Designing a nanobody against an eL8/eL30-family protein

The target was a ribosomal protein eL8/eL30/eS12/Gadd45 domain-containing protein from Peptostreptococcaceae, or possibly one domain of it. Its site comprised a largely helical stretch near the N-terminus and another toward the C-terminus.

Target sequence: MKSSVLTLLGFAAKSGNLVTGEDALVNEIRRNSLRLLIIAQDASDNTKKKLSDKAKSYGVDFYICFSKDEISRAIGKENRAAVGIKNAEFHKRLKELLGGEPYVKDKGI

Starting nanobody: QVQLQESGGGLVQAGGSLRLSCAASERTDSFFLLGWFRQGPGKEREFAAAILWSLNIAYYADSVKGRFTISRDNDKNTVYLQMNSLKPDDTAVYYCAATKREDIDSGLEPSDYDYWGQGTQVTVSS

A model of the two together, with the target as the first chain:
């Protein structure tokens, strides 16, 4: 079953409101222009640590959820481990759907 | 029962502009997507533009990006399609479409939309 979060990520992609690519995500975090970050549960430990540490450092809401396959299919791309949102309305709606603290530990949650 | 009524179609010269309107018979904030499809002579109905209503975020078919702008007036339960730089290939019947379902696939296919207007003809002469 497709999650409402994944459906909204698809709309963010087709409306030009999605950031993907590790370097692009880091750049947007550094510029204080990324509002939300989603990292796949099966992203490498290095990717998860790098992106989550950067997001924490800059106060960016982030979640570790879904698989790379689920995220990639939802946005019409291949092999995407993480995506980001700059748009305030998508951020607000996605945060409501994710329903919790912006930080989620990789294991045990 | 949801009813959608298009208006604003007509004949226009290439390079010209038209603004289509679609009025809904009930509050539009109950919809997930509202938008426009079009069907040219001998062609299948194809996606043109839509709004993710609650977020007021639009997306477009590649063939109309930069020329068409979709917008909403929540107080009037109306969606608009401003069509600029019209070309003869834009000649079609334009249909307003809506869905309340959030479990749709892409929002780009007619099957994703449950409510349809009767259509308004747009003819672009050379």
């Amino acid at each position: 079953m497709k999650s409402s979060v994944l459906t909204l990520l698809g709309f963010a992609a087709k409306s030009g409101n999605l950031v993907t690519g590790e370097d692009a995500l880091v750049n947007e975090i550094r510029r204080n222009s990324l509002r939300l970050l989603i990292i796949a549960q099966d992203a490498s430990d290095n990717t998860k640590k790098k992106l989550s540490d950067k997001a924490k450092s800059y106060g960016v809401d982030f979640y570790i959820c879904f698989s790379k396959d689920e995220i990639s299919r939802a946005i019409g791309k291949e092999n995407r481990a993480a995506v980001g949102i700059k748009n305030a309305e998508f951020h607000k709606r996605l945060k409501e759907l994710l329903g919790g603290e912006p930080y989620v530990k990789d294991k045990g949650i | 029962q949801v009813q959608l009524q298009e208006s604003g179609g007509g004949l226009v010269q290439a390079g010209g502009s038209l603004r289509l309107s679609c009025a809904a018979s009930e509050r539009t904030d109950s919809f997930f997507l509202l938008g426009w499809f079009r069907q040219g002579p001998g062609k299948e109905r194809e996606f043109a533009a839509a709004i993710l209503w609650s977020l007021n975020i639009a997306y477009y078919a590649d063939s109309v990006k930069g020329r068409f702008t979709i917008s909403r007036d929540n107080d009037k339960n109306t969606v608009y399609l401003q069509m600029n730089s019209l070309k003869p290939d834009d000649t079609a019947v334009y249909y307003c479409a809506a869905t309340k379902r959030e479990d749709i696939d892409s929002g780009l296919e007619p099957s994703d939309y449950d409510y349809w207007g009767q259509g308004t003809q747009v003819t672009v002469s050379s």

Numbering runs sequentially along each chain, without an antibody scheme. All structures and binding outcomes here were computed, and none was measured.

Initially, the nanobody's F32 and L33 in CDR1 lay against target F11. In CDR2, L52, L55, I57 and Y59 together covered target F11, K14, S15, E89 and F90. In CDR3, E102 formed a salt bridge with target R93, while S106 and L108 met target K14. Each trial mutated the working design, the best so far, and was compared with it.

Trial 1 changed K to R at position 100 and S to T at position 106, both in CDR3, and the modelled interface improved. Neither residue at 100 touched the target steadily, and T106 kept serine's backbone hydrogen bond with target K14, so the contacts did not explain the gain. Both mutations were kept.

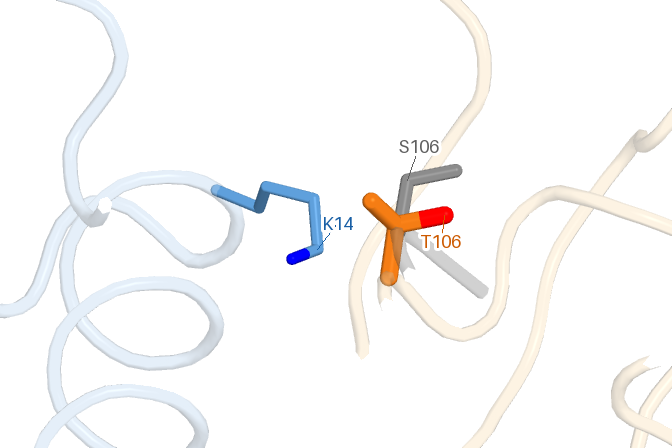
S to T at position 106 beside target K14, with the old side chain gray, the new one orange and target residues blue. Each close-up shows one of several predicted models, with close polar atoms joined by dashes; a bond that most other predictions lack is treated as absent in the text.

Trial 2 made D to E at position 103 and Y to F at position 113, in CDR3, for a predicted gain. The longer glutamate reached target S3 and S4, where aspartate had made no lasting contact; position 113 made none with either ring. Binder F32 and E102 gained contacts with target T7, and Y59 hydrogen-bonded to the target's F11 backbone, although T106 and L108 let go of K14. Both mutations were carried forward.

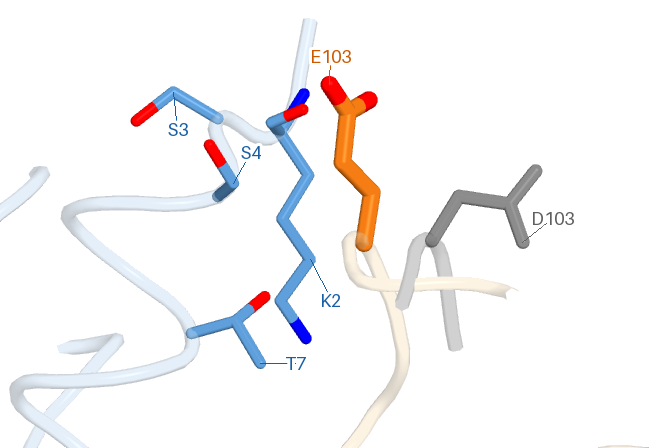
D to E at position 103, with target K2, S3, S4 and T7.

In trial 3, E to F at position 102 and D to M at position 105 were predicted to be very harmful. The nanobody could no longer be placed reliably. E102 had made a backbone hydrogen bond with target T7 and a salt bridge with R93, whereas D105 only grazed F11. Losing the charge pair was a plausible cause.

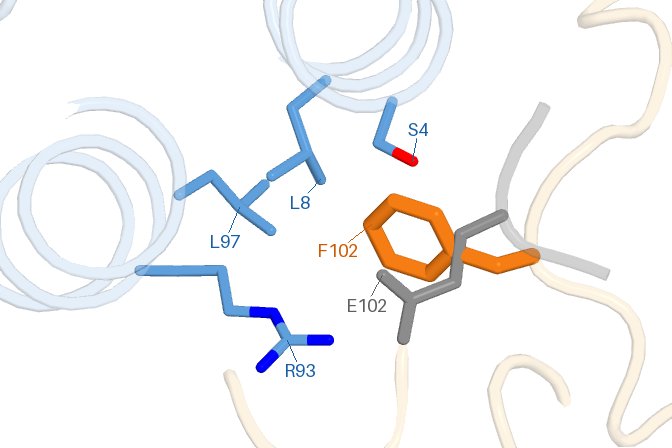
E to F at position 102, with target S4, L8, R93 and L97.

Trial 4 combined L to V at position 33 with D to L at position 105, and the modelled interface deteriorated sharply, leaving no dependable binding geometry. The shorter valine may have failed to reach target F11 as leucine had, or the CDR3 loop may have needed its aspartate.

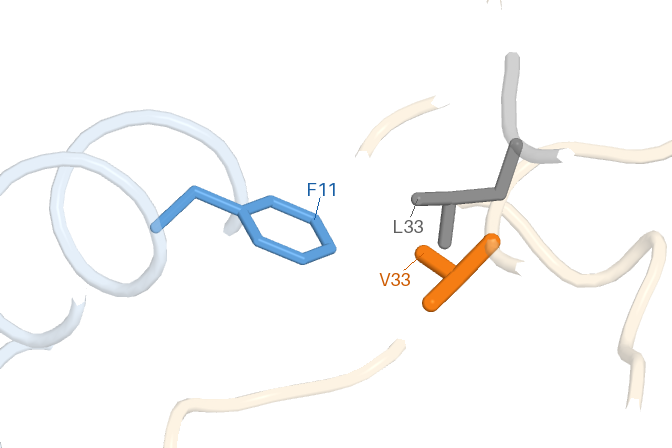
L to V at position 33, with target F11.

Trial 5 introduced F to Y at position 32, E to R at position 103 and D to P at position 105, giving a large predicted loss. The placement became uncertain. F32 had nestled against target T7, L8 and F11, where a hydroxyl might fit poorly. Arginine reversed the charge beside target S3 and S4, and proline restricts a loop's backbone, so any of the three could have contributed.

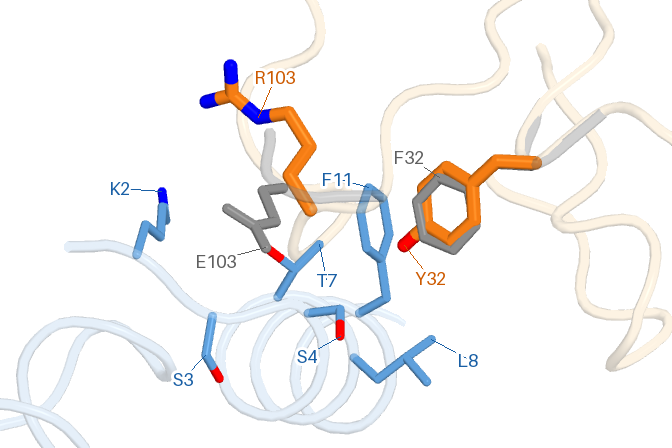
E to R at position 103 and F to Y at position 32, laid onto the earlier pose, with target K2, S3, S4, T7, L8 and F11.

With S to R at position 54, N to G at position 56 and L to F at position 108 in trial 6, the modelled interaction got stronger. In CDR2, S54 had only brushed target E89, but R54 formed a salt bridge with E96, despite lying near the positive R93. Position 56 had no regular contact before or after. L108 had touched target F11, and the larger F108 covered K14 too. Either new contact could have helped, and all three mutations joined the working design.

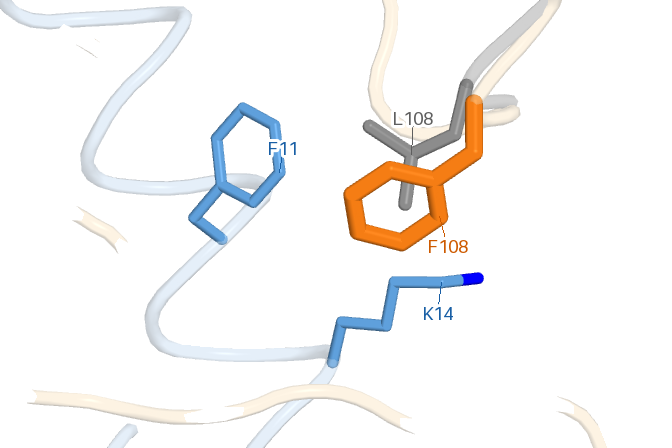
L to F at position 108, with target F11 and K14.

Trial 7 changed I to A at position 104 and F to Y at position 108. The modelled interface deteriorated greatly, and no trustworthy pose emerged. I104 had rested on target F11 and made a backbone hydrogen bond with T7. Alanine removed most of that nonpolar side chain, while tyrosine added a polar group to the ring that had covered target F11 and K14.

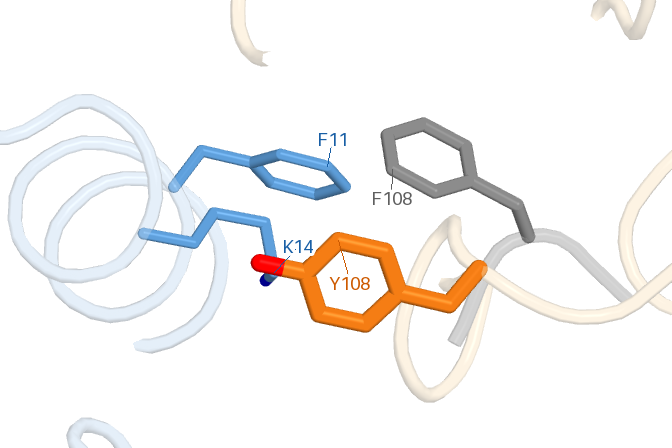
F to Y at position 108, with target F11 and K14.

Trial 8 restored two starting residues, E to D at position 103 and T to S at position 106, and the modelled interaction got weaker. E103 had lain against target K2, S3 and S4, but aspartate only skimmed S3 and T7. T106 had by now regained its backbone hydrogen bond with target K14 and touched G10 and F11. Serine still met F11 and K14 but lost the bond and G10. The extra carbon at each position apparently improved the fit.

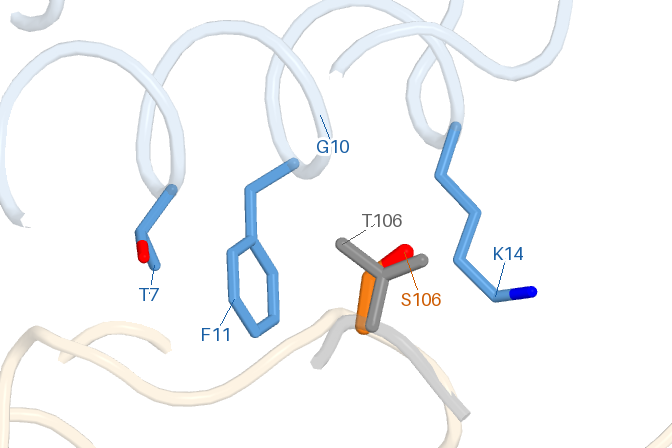
T to S at position 106, with target T7, G10, F11 and K14.

Trial 9 altered CDR2 with L to M at position 52, R to E at position 54 and L to Y at position 55, for a severe predicted loss. Where the nanobody sat became unclear. L52 had touched target F11 and F90, and L55 had touched E89, F90 and R93. Reshaping both may have spoiled that packing, and glutamate at 54 could not pair with target E96.

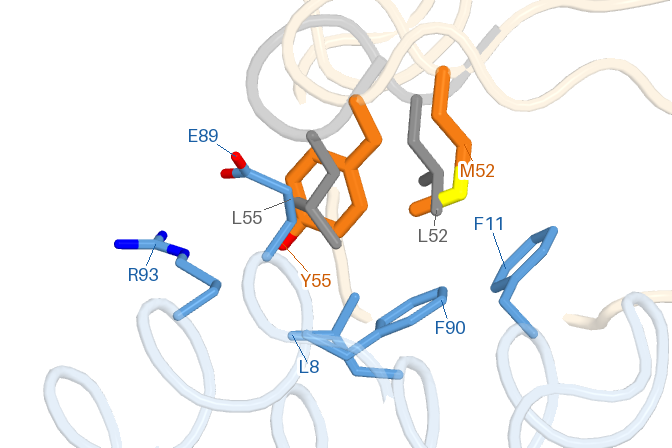
L to Y at position 55 and L to M at position 52, with target L8, F11, E89, F90 and R93.

In trial 10, L to N at position 52, R to Y at position 54 and Y to K at position 59 were predicted to be highly harmful. No reliable complex resulted. The mutations replaced a nonpolar contact with target F11 and F90 by a polar side chain, removed the charge that paired with E96, and put a lysine near K14. Their separate effects were unknown.

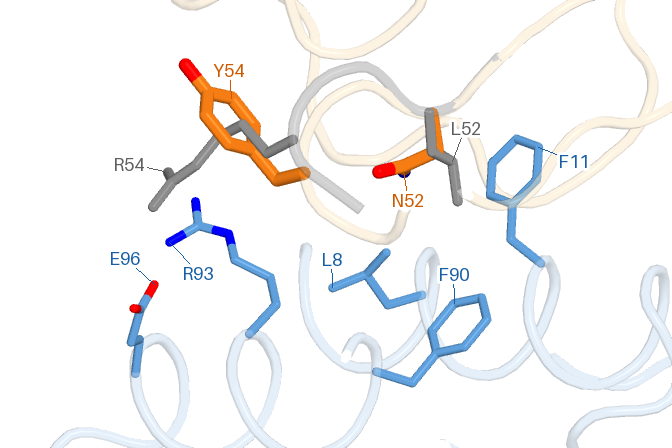
R to Y at position 54 and L to N at position 52, laid onto the earlier pose, with target L8, F11, F90, R93 and E96.

Trial 11 paired E to K at position 102 with E to D at position 103, and the modelled interaction got much weaker. K102 kept the backbone hydrogen bond with target T7, but the salt bridge with R93 became a meeting of like charges. D103 only grazed the target's N-terminal stretch, and binder I104 lost its bond with T7, although T106 added packing against K14. Trial 8 had also carried D103 with a smaller loss, suggesting that the charge reversal mattered.

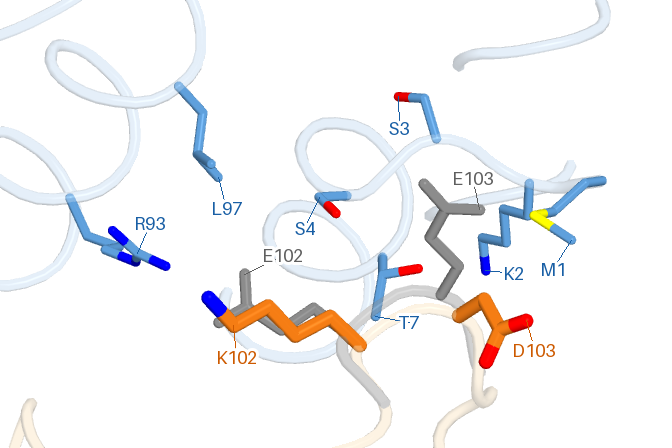
E to K at position 102 and E to D at position 103, with target M1, K2, S3, S4, T7, R93 and L97.

Under Y to M at position 59 and F to M at position 108, in trial 12, the modelled interface deteriorated badly. Both methionines still touched target F11, and M59 kept S15, but neither reached K14. The hydrogen bond from Y59 to the target's F11 backbone also disappeared. Flexible nonpolar chains seemed poor substitutes for these rings.

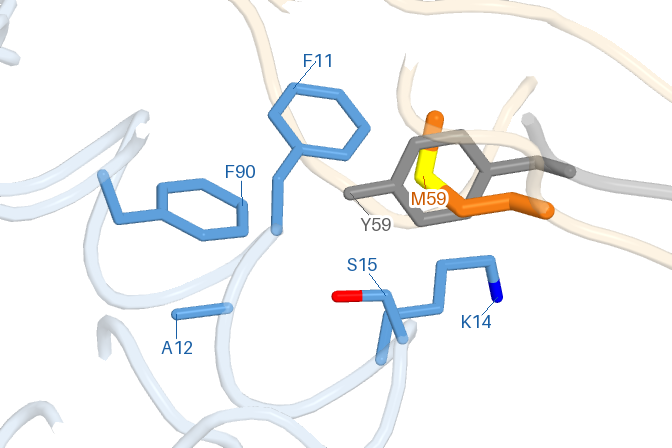
Y to M at position 59, with target F11, A12, K14, S15 and F90.

Trial 13 made I to Y at position 104 and D to N at position 105, a predicted loss. Tyrosine gave up isoleucine's contact with target F11 and backbone bond with T7, only brushing S3 and T7. N105 sat more closely against F11, but binder T106 lost G10 and F11, and F108 lost K14. The loop had probably shifted.

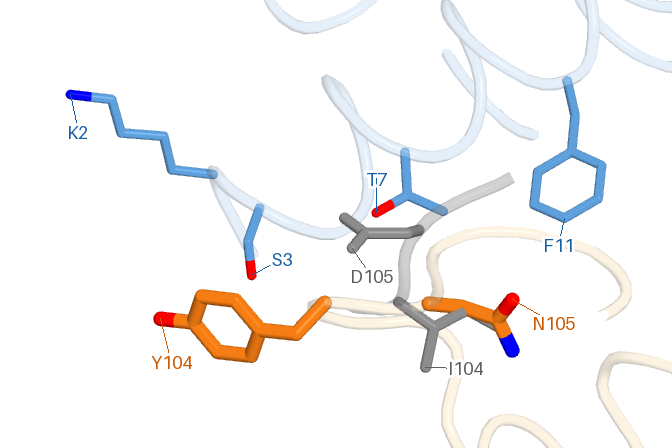
I to Y at position 104 and D to N at position 105, with target K2, S3, T7 and F11.

Trial 14 tested L to H at position 55 and T to Q at position 106, and the modelled interaction weakened greatly. Histidine kept leucine's contacts and added target L8 and a hydrogen bond to the E89 backbone. Glutamine touched target G10, F11 and K14 but lost the backbone bond with K14, and binder I104 came away from F11. The new contacts evidently did not make up for the disruption.

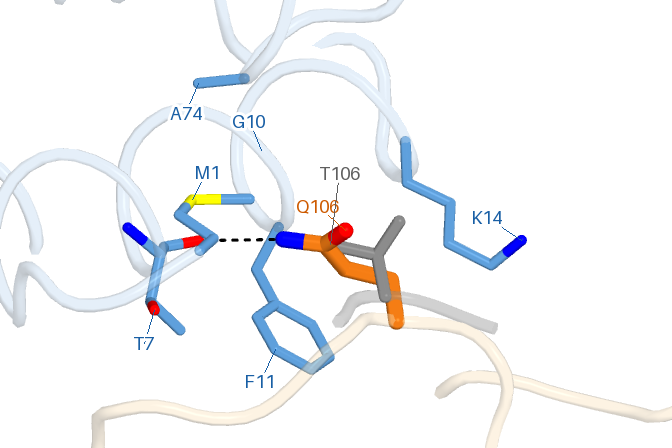
T to Q at position 106, with target M1, T7, G10, F11, K14 and A74.

In trial 15, L to F at position 52 and L to V at position 55 brought a large predicted loss, with no credible placement. Both side chains remained hydrophobic, but one grew and the other shrank, suggesting that shape mattered around target F90.

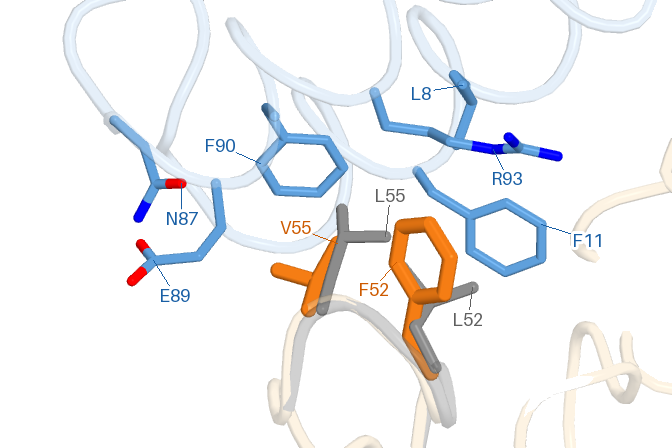
L to V at position 55 and L to F at position 52, with target L8, F11, N87, E89, F90 and R93.

Trial 16 combined F to Y at position 32, L to F at position 52 and E to D at position 103, and was predicted to be very harmful. The pose was again uncertain. Two side chains touching target F11 were enlarged, and the one reaching K2, S3 and S4 was shortened. Each mutation had appeared in an earlier loss, but never alone.

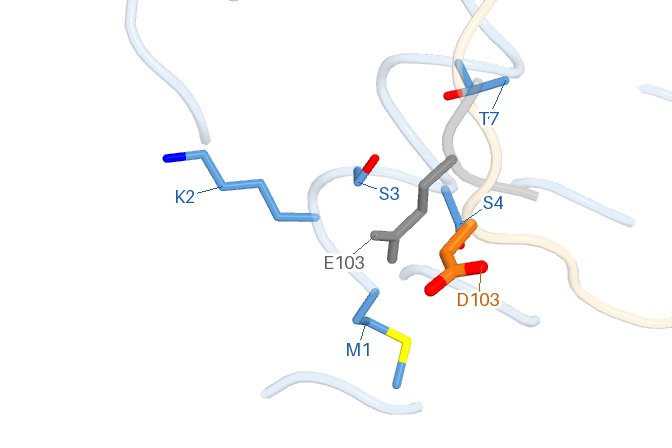
E to D at position 103, with target M1, K2, S3, S4 and T7.

The best design was therefore that of trial 6, carrying R54, G56, R100, E103, T106, F108 and F113. Its modelled interface was confidently placed and greatly improved over the start.

Final nanobody: QVQLQESGGGLVQAGGSLRLSCAASERTDSFFLLGWFRQGPGKEREFAAAILWRLGIAYYADSVKGRFTISRDNDKNTVYLQMNSLKPDDTAVYYCAATRREEIDTGFEPSDFDYWGQGTQVTVSS

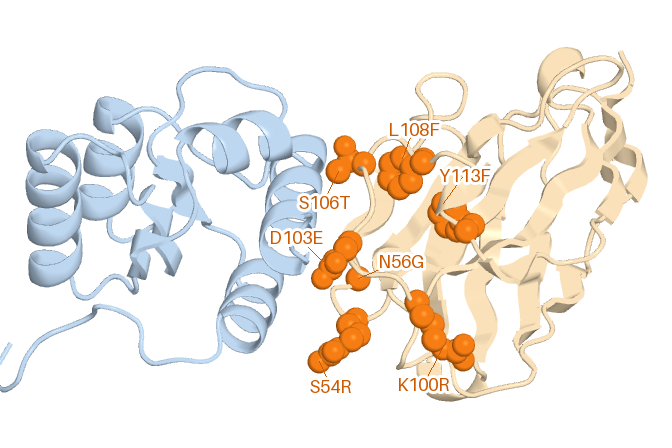
The final complex, with the target pale blue, the binder pale orange and side chains differing from the start as orange spheres.

The predictions favored a binder that surrounded target F11 and F90 with well-fitted nonpolar side chains: F32, L33, L52, L55, I57 and I104. They favored aromatic rings at binder positions 59 and 108 against target F11 and K14, with tyrosine at 59 supplying a hydrogen bond. Around this core, they preferred an acid at 102 for target R93, arginine at 54 for E96, glutamate's reach at 103 for the N-terminal residues, and a compact threonine at 106.

The predictions argued against reversing those charges, resizing the core side chains or adding hydroxyls at 32 and 108. Every variant replacing binder D105 also fared worse, despite its slight contact. Because mutations always came in groups, these preferences remained inferences about the individual positions.